Client: The target is a Ni/Fe hydrogenase from the Bacteroidota/Chlorobiota group, possibly just one domain of it.

Target sequence: MKNLNHKTTRIFGIGNSARQDDGLGWAFLDEIQRKGIFKGELHYCYQLNIEDAELVADAEKVIFADAYASDLSEGYKIEECKTNGEISYTTHALSPEAILALCENVYGKKPEAYVLKIKGFEWELSEGLTESAKQNLSGALEKVSEFL

Starting minibinder: SRRRRRRRRRALRHAANLVNYIERAEPLHQRNVQRILDAGSGSSSSGESLTPEEAAEALEEEAEAFAFYMQLLARLMRRILSQ

Computed backbone of the complex, before any changes:
Amino acid sequence: MKNLNHKTTRIFGIGNSARQDDGLGWAFLDEIQRKGIFKGELHYCYQLNIEDAELVADAEKVIFADAYASDLSEGYKIEECKTNGEISYTTHALSPEAILALCENVYGKKPEAYVLKIKGFEWELSEGLTESAKQNLSGALEKVSEFL
Amino acid sequence: SRRRRRRRRRALRHAANLVNYIERAEPLHQRNVQRILDAGSGSSSSGESLTPEEAAEALEEEAEAFAFYMQLLARLMRRILSQ
């Protein structure tokens, strides 16, 4: 995971700021935008859509930033997102892996992709991150900044 | 224009790839259905066992997941062909 500060890098912030810590993906994008040094594109979405496969295929590098409900030892985790090329489907929103499979199988593209998970704690219909989620967001921002 | 012709050729290539991708999904769906039926009849080679009600629920989930995915792929095809 090297040098993510390219005009061909796209960061998808996934979630819903109206549901407390489900806004972490969007908050991550807000902080990247506030720093003003990122050269790529920021994409806010509630969930990944099939049409996003085109945007992802057209990028050199992609980060999918999202809230995570389960425990993470550092409160966040960033890792390479890979597909094995196999078809996989579910009854709900497309995963980053499913999007990458479409990129490979339909568009013939293999962008360098990462999933950034940020541990959240509360999910009620209310605006604002919990203090613990804000701490995890800060850690995630410091980590990703090493590659900007 | 030459640019428009190049976009059209690329779109047709992507559409062909999507057709091939869709064709590969149907056998996967059939294998999933057969796995559930085997588990519900006690014939599963994996040792999986389902009651008749559990098998019916699993079949409904598989049908819904496959139908949902086919609708998404159709939407992608429409986008590709409209370029």
């Amino acid at each position: 995971m090297k040098n993510l500060n390219h005009k061909t890098t796209r960061i998808f912030g996934i979630g819903n700021s109206a549901r407390q810590d489900d806004g972490l993906g969007w908050a991550f994008l807000d902080e990247i935008q506030r720093k003003g040094i990122f050269k790529g594109e920021l994409h806010y979405c509630y969930q990944l859509n099939i049409e996003d496969a085109e945007l992802v295929a057209d990028a050199e590098k992609v980060i999918f930033a999202d809230a995570y409900a389960s425990d993470l030892s550092e409160g966040y985790k960033i890792e390479e997102c890979k597909t094995n090329g196999e078809i996989s489907y579910t009854t709900h929103a497309l995963s980053p892996e499913a999007i990458l499979a479409l990129c490979e199988n339909v568009y013939g593209k293999k962008p360098e992709a990462y999933v950034l998970k940020i541990k959240g704690f509360e999910w009620e219909l209310s605006e604002g991150l919990t203090e613990s989620a804000k701490q995890n967001l800060s850690g995630a921002l410091e980590k990703v900044s090493e590659f900007l | 224009s030459r640019r428009r012709r190049r976009r059209r050729r690329r779109a047709l290539r992507h559409a062909a790839n999507l057709v091939n991708y869709i064709e590969r999904a149907e056998p996967l769906h059939q294998r999933n259905v057969q796995r559930i039926l085997d588990a519900g009849s006690g014939s599963s080679s994996s040792g999986e066992s389902l009651t008749p009600e559990e098998a019916a629920e699993a079949l409904e989930e598989e049908a819904e997941a496959f139908a949902f995915y086919m609708q998404l792929l159709a939407r992608l095809m429409r986008r590709i062909l409209s370029q």

Consultant: All structures and binding effects here are inferred by computation, not measured.

Client: What does E62L/Y69K do to the binder?

Consultant: It scores far below the starting design, which remains the parent. Binder Glu62 and Tyr69, in helix 2, both lie against target Tyr89, and Glu62 hydrogen-bonds to it. The variant has no reliable docked position. Losing both the bond and the aromatic ring may be why, but the swaps aren't separated.

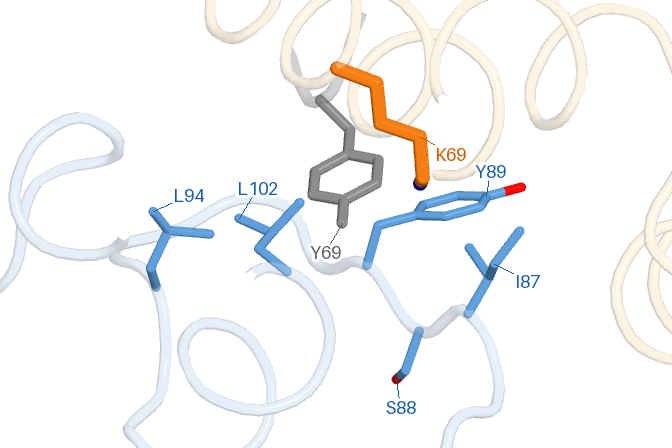
Y69K overlaid on the parent's pose near Ile87, Tyr89 and Leu94, with the old side chain gray, the new one orange and target residues blue. These views use one predicted model apiece and draw its polar contacts as dashes; some don't hold up in repeat predictions, and the text doesn't count them.

Client: And A25V/F68W?

Consultant: This scores above the parent and replaces it. In helix 1, Ala25 touched target Ile87, whereas valine also reaches Tyr89. Phe68 met target Thr91 and His92, and tryptophan adds Thr90 and Ala93. Larger hydrophobic side chains plausibly fit this loop more fully, though neither swap can claim the gain alone.

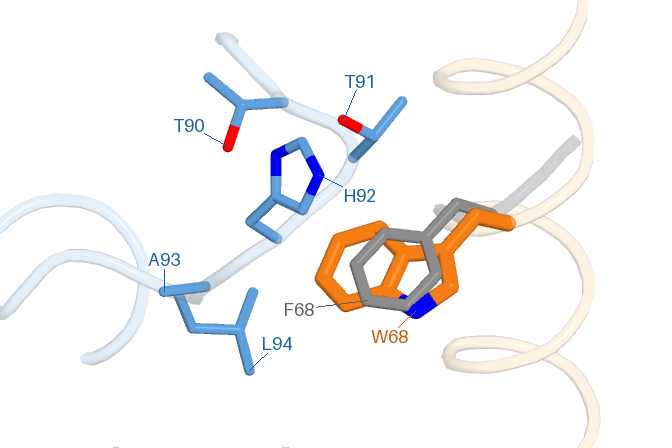
F68W beside target residues Thr90 through Leu94.

Client: What about L76N?

Consultant: It is far inferior by the score. Leu76, in helix 2, rests against target Ile50, and with asparagine the model finds no dependable placement. A polar amide is probably a poor partner for that nonpolar side chain.

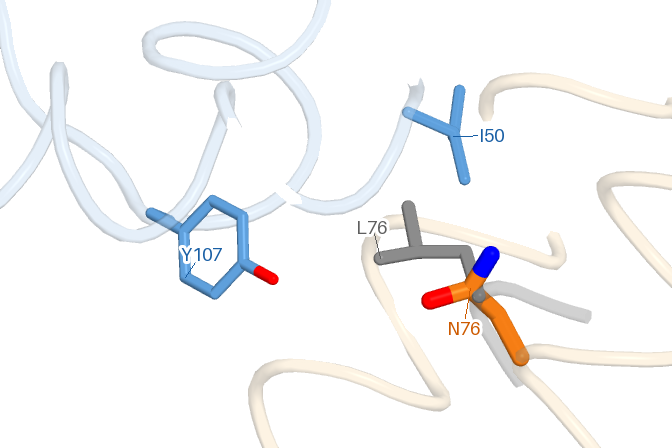
L76N overlaid on the parent's pose near target Ile50 and Tyr107.

Client: How does Y21F/W68F fare?

Consultant: It scores about level, so the parent stays. Phe21 keeps the tyrosine's contacts with target Ile87, Leu102 and Asn105, suggesting the hydroxyl is dispensable. Phe68 gives up Thr90 and Ala93, and binder Arg24 loses its contact with Ile87, without evident net cost.

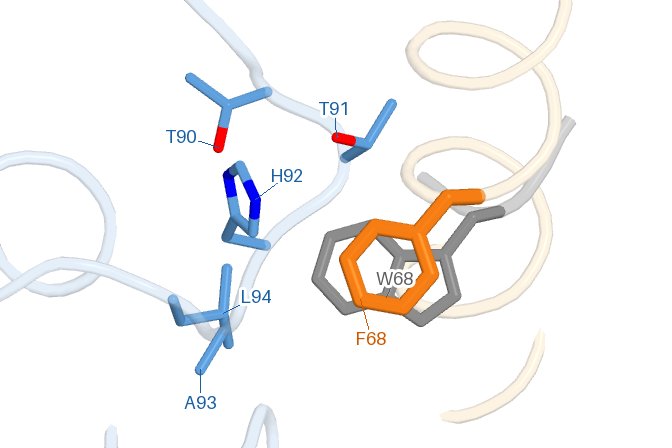
W68F beside target residues Thr90 through Leu94.

Client: And L18I/Y21I?

Consultant: That scores below the parent. Ile18 still meets target Val106, but Ile21 no longer reaches Leu102. Binder Arg24 and Leu28 also lose contacts with the loop around Ile87, while Tyr69 gains Ile87 and Leu76 gains Val106. Position 21 may need a ring's reach, although the other swap could contribute.

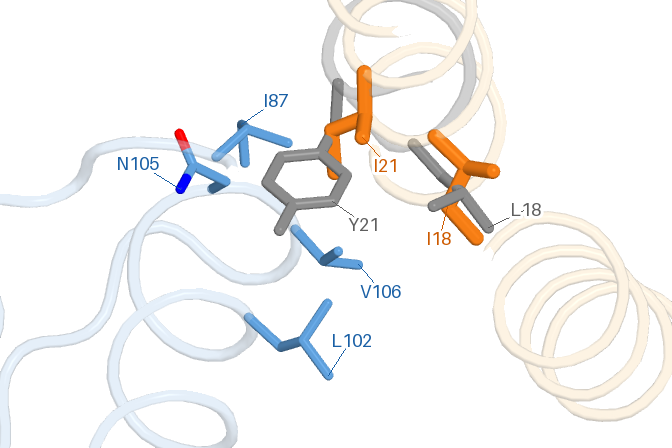
Y21I and L18I with target Ile87, Leu102, Asn105 and Val106.

Client: What happens with L72Y/R75L?

Consultant: The variant falls far below the parent in score, with no trustworthy pose. Leu72 sat against target Ile50 and Leu94, and Arg75 formed a salt bridge with Glu51. Tyrosine might crowd the space leucine occupied, but the pair leaves the cause open.

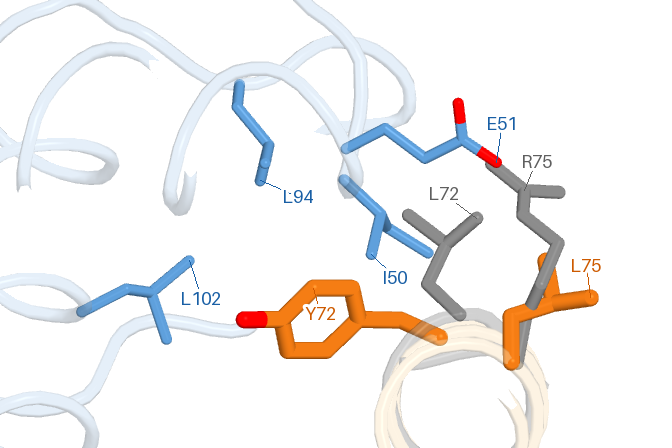
L72Y and R75L with target Ile50, Glu51, Leu94 and Leu102.

Client: What about P27E?

Consultant: It is superior by the score and becomes the parent. Neither residue holds a steady target contact, and binder Trp68 actually loses Thr90 and Thr91, so contacts don't explain the gain. Proline disrupts helical backbone hydrogen bonding, so removing it may steady helix 1.

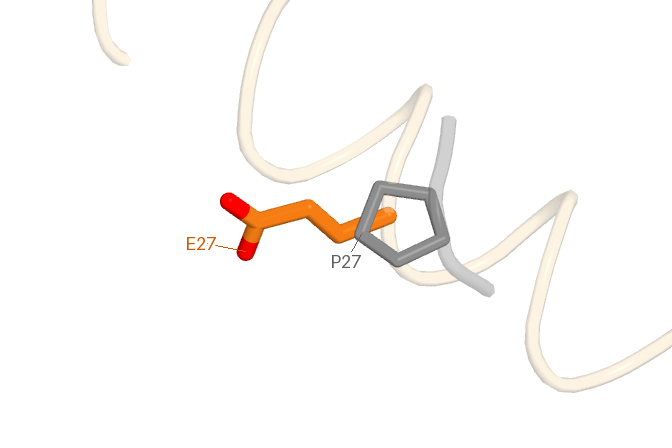
P27E, with no target residue near enough to be drawn.

Client: How about E62P/L73V?

Consultant: It scores far below the parent. Glu62 bonded to target Tyr89, Leu73 just grazed Ile50 and Leu102, and the variant cannot be placed with confidence. Proline can't make that side-chain bond, and both new residues suit a helix less well.

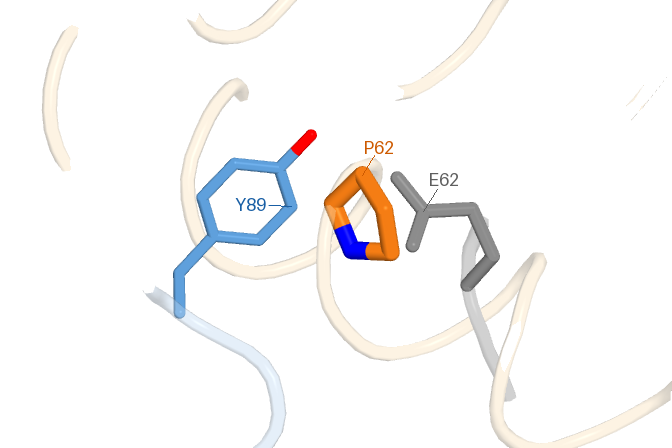
E62P overlaid on the parent's pose beside target Tyr89.

Client: And H29S/L73K?

Consultant: By the score, it is far inferior. Ser29, like the histidine, only brushes target Tyr89. Lys73 loses the leucine's faint contacts, and binder Phe66 comes away from Tyr89, although Arg75 gains Ile50. These modest changes hardly explain the drop; perhaps lysine disturbs the packing between the binder's helices.

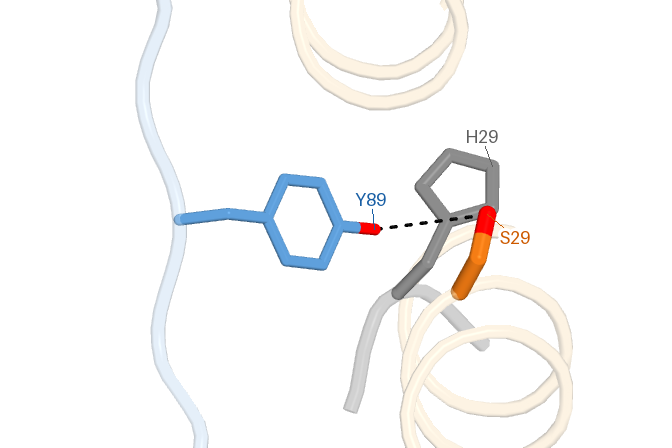
H29S beside target Tyr89.

Client: What does N17D/R75N do?

Consultant: It scores below the parent. Asp17 still touches target Val106 but loses the hydrogen bond to its backbone, probably because aspartate lacks asparagine's donor group. The shorter Asn75 drops the Glu51 salt bridge and makes no steady contact. Either loss could matter, despite binder Trp68 regaining Thr90 and Thr91.

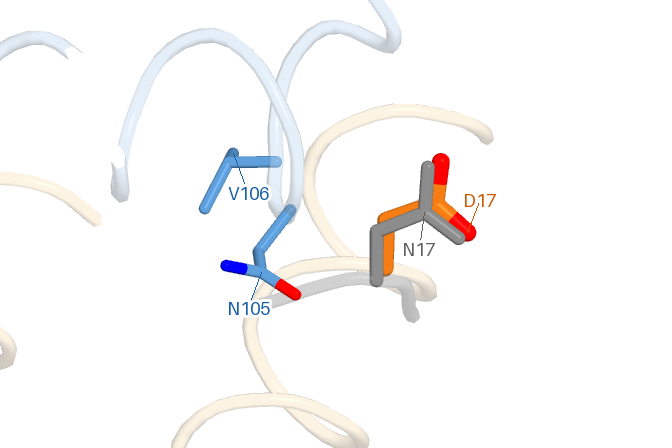
N17D beside target Asn105 and Val106.

Client: What about E62P alone?

Consultant: It scores far below the parent, again without a credible pose. So this swap is damaging even with Leu73 intact. The lost hydrogen bond to target Tyr89 and a distorted helix 2 are both plausible causes.

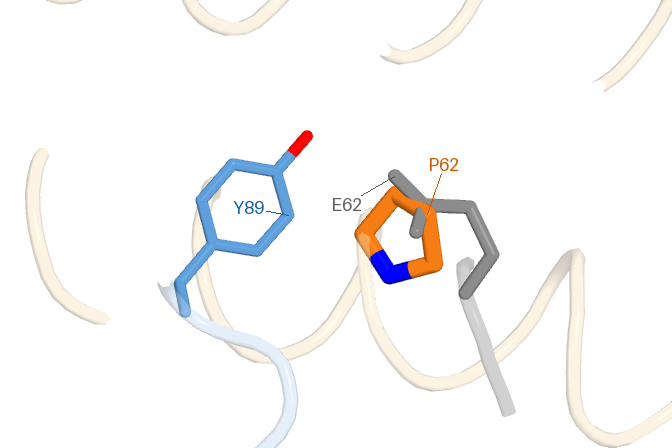
E62P alone, overlaid on the parent's pose next to target Tyr89.

Client: And Q83K?

Consultant: The score is essentially unchanged, and the swap isn't kept. The binder's terminal Gln83 scarcely meets target Glu54, while lysine forms a salt bridge with it. Binder Trp68 also picks up Thr91, and Arg75 picks up Ile50. A charge pair at a presumably mobile, exposed chain end may be worth little.

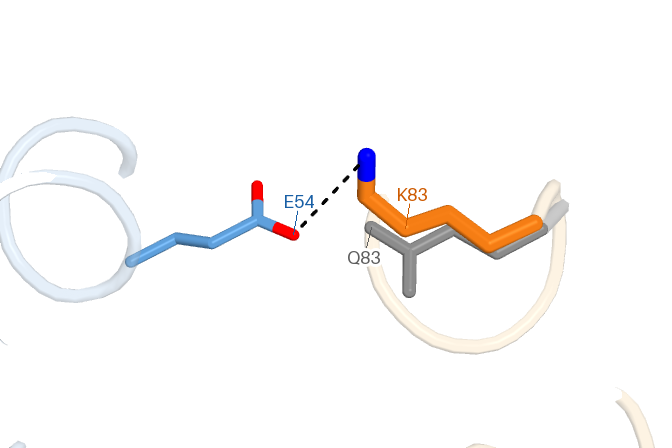
Q83K beside target Glu54.

Client: How does R75I fare?

Consultant: It scores on a par with the parent, which stays. Isoleucine trades the salt bridge to target Glu51 for a nonpolar contact with Ile50, and binder Trp68 recovers Thr90 and Thr91. The bridge therefore looks replaceable, which hints that L72Y was the greater problem in L72Y/R75L.

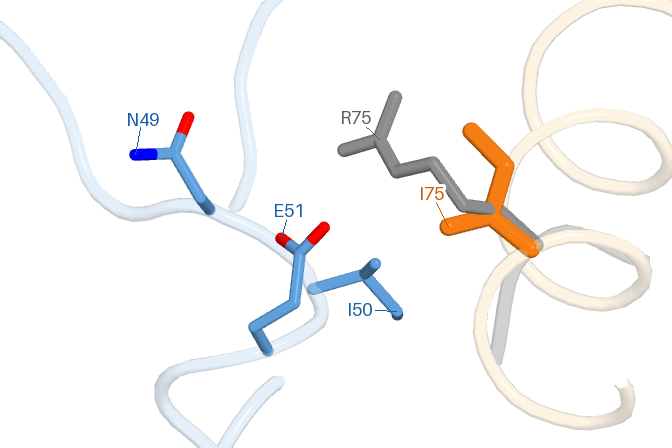
R75I with target Asn49, Ile50 and Glu51.

Client: What about H14L/L18K?

Consultant: This one is far inferior by the score. His14, in helix 1, touched target Val106 and Tyr107, but leucine keeps only Tyr107. Lys18 still meets Val106, bringing a charge to a hydrophobic spot, which is a likely liability. New contacts from binder Tyr21 to Val106 and Leu73 to Ile50 don't compensate.

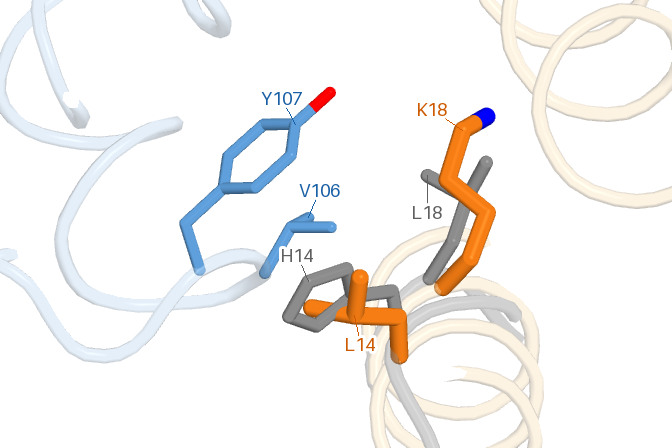
H14L and L18K with target Val106 and Tyr107.

Client: And H14Y/W68F?

Consultant: It roughly ties with the parent and isn't adopted. Tyr14 preserves the histidine's contacts with target Val106 and Tyr107. Phe68 retains His92 but loses Ala93 and Leu94, while binder Arg75 gains Ile50. Either large aromatic seems workable at 68.

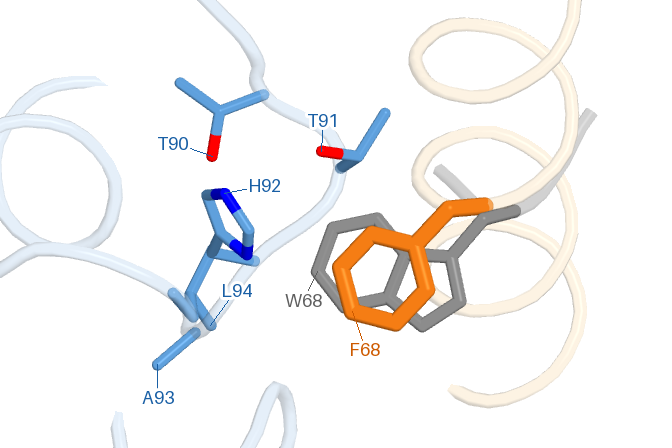
W68F against the target loop from Thr90 to Leu94.

Client: What happens with L72Q/R79F?

Consultant: It scores above the parent and is carried forward. Gln72 only skims target Ile50 and Leu94, where leucine sat firmly. Phe79 gives up arginine's salt bridge with Glu54 and lies against both Glu51 and Glu54, while binder Arg75 gains Ile50. The ring may cover the glutamates' nonpolar stems, but neither swap is isolated.

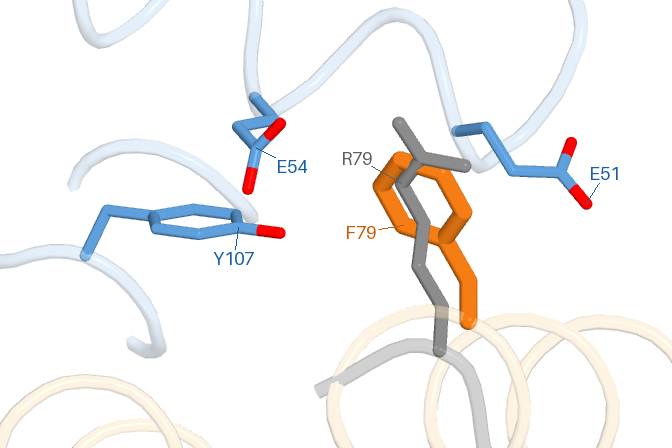
R79F with target Glu51, Glu54 and Tyr107.

Client: Which design is best overall?

Consultant: That last variant, which carries A25V/P27E/F68W/L72Q/R79F. It scores far above the start, and its predicted interface is confident.

Final sequence: SRRRRRRRRRALRHAANLVNYIERVEELHQRNVQRILDAGSGSSSSGESLTPEEAAEALEEEAEAFAWYMQQLARLMRFILSQ

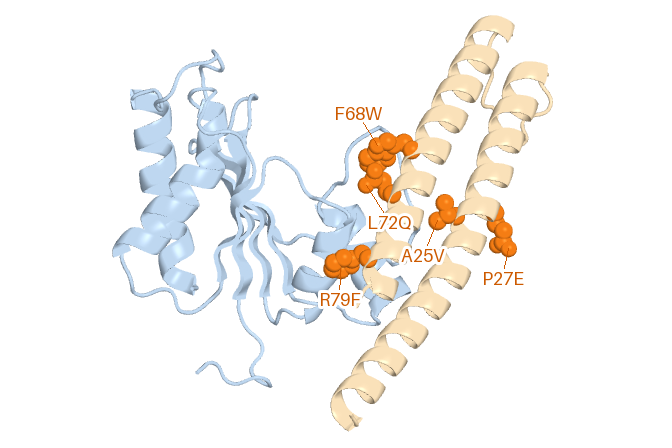
The final complex, with the target pale blue, the binder pale orange and side chains that differ from the start as orange spheres.

Client: What does this target want from a binder?

Consultant: The predictions favor surrounding target Ile87 and Tyr89 with hydrophobic side chains, here binder Val25, Leu28, Phe66 and Tyr69, with Glu62 hydrogen-bonding to Tyr89. They favor aromatics at binder position 21, facing Ile87, Leu102 and Asn105, and at 68, along the His92 loop.

Target Val106 and Tyr107 appear suited to a ring at binder position 14, a hydrogen-bond donor at 17 and a nonpolar residue at 18. Target Ile50 seems to need a hydrophobic partner such as Leu76. Salt bridges look negotiable: position 75 accepts arginine or isoleucine, and the best design pairs Phe79 with Gln72.

The predictions argue against proline at 27 or 62 and asparagine at 76. On weaker evidence from paired swaps, they also disfavor lysine at 18, 69 or 73, isoleucine at 21 and tyrosine at 72.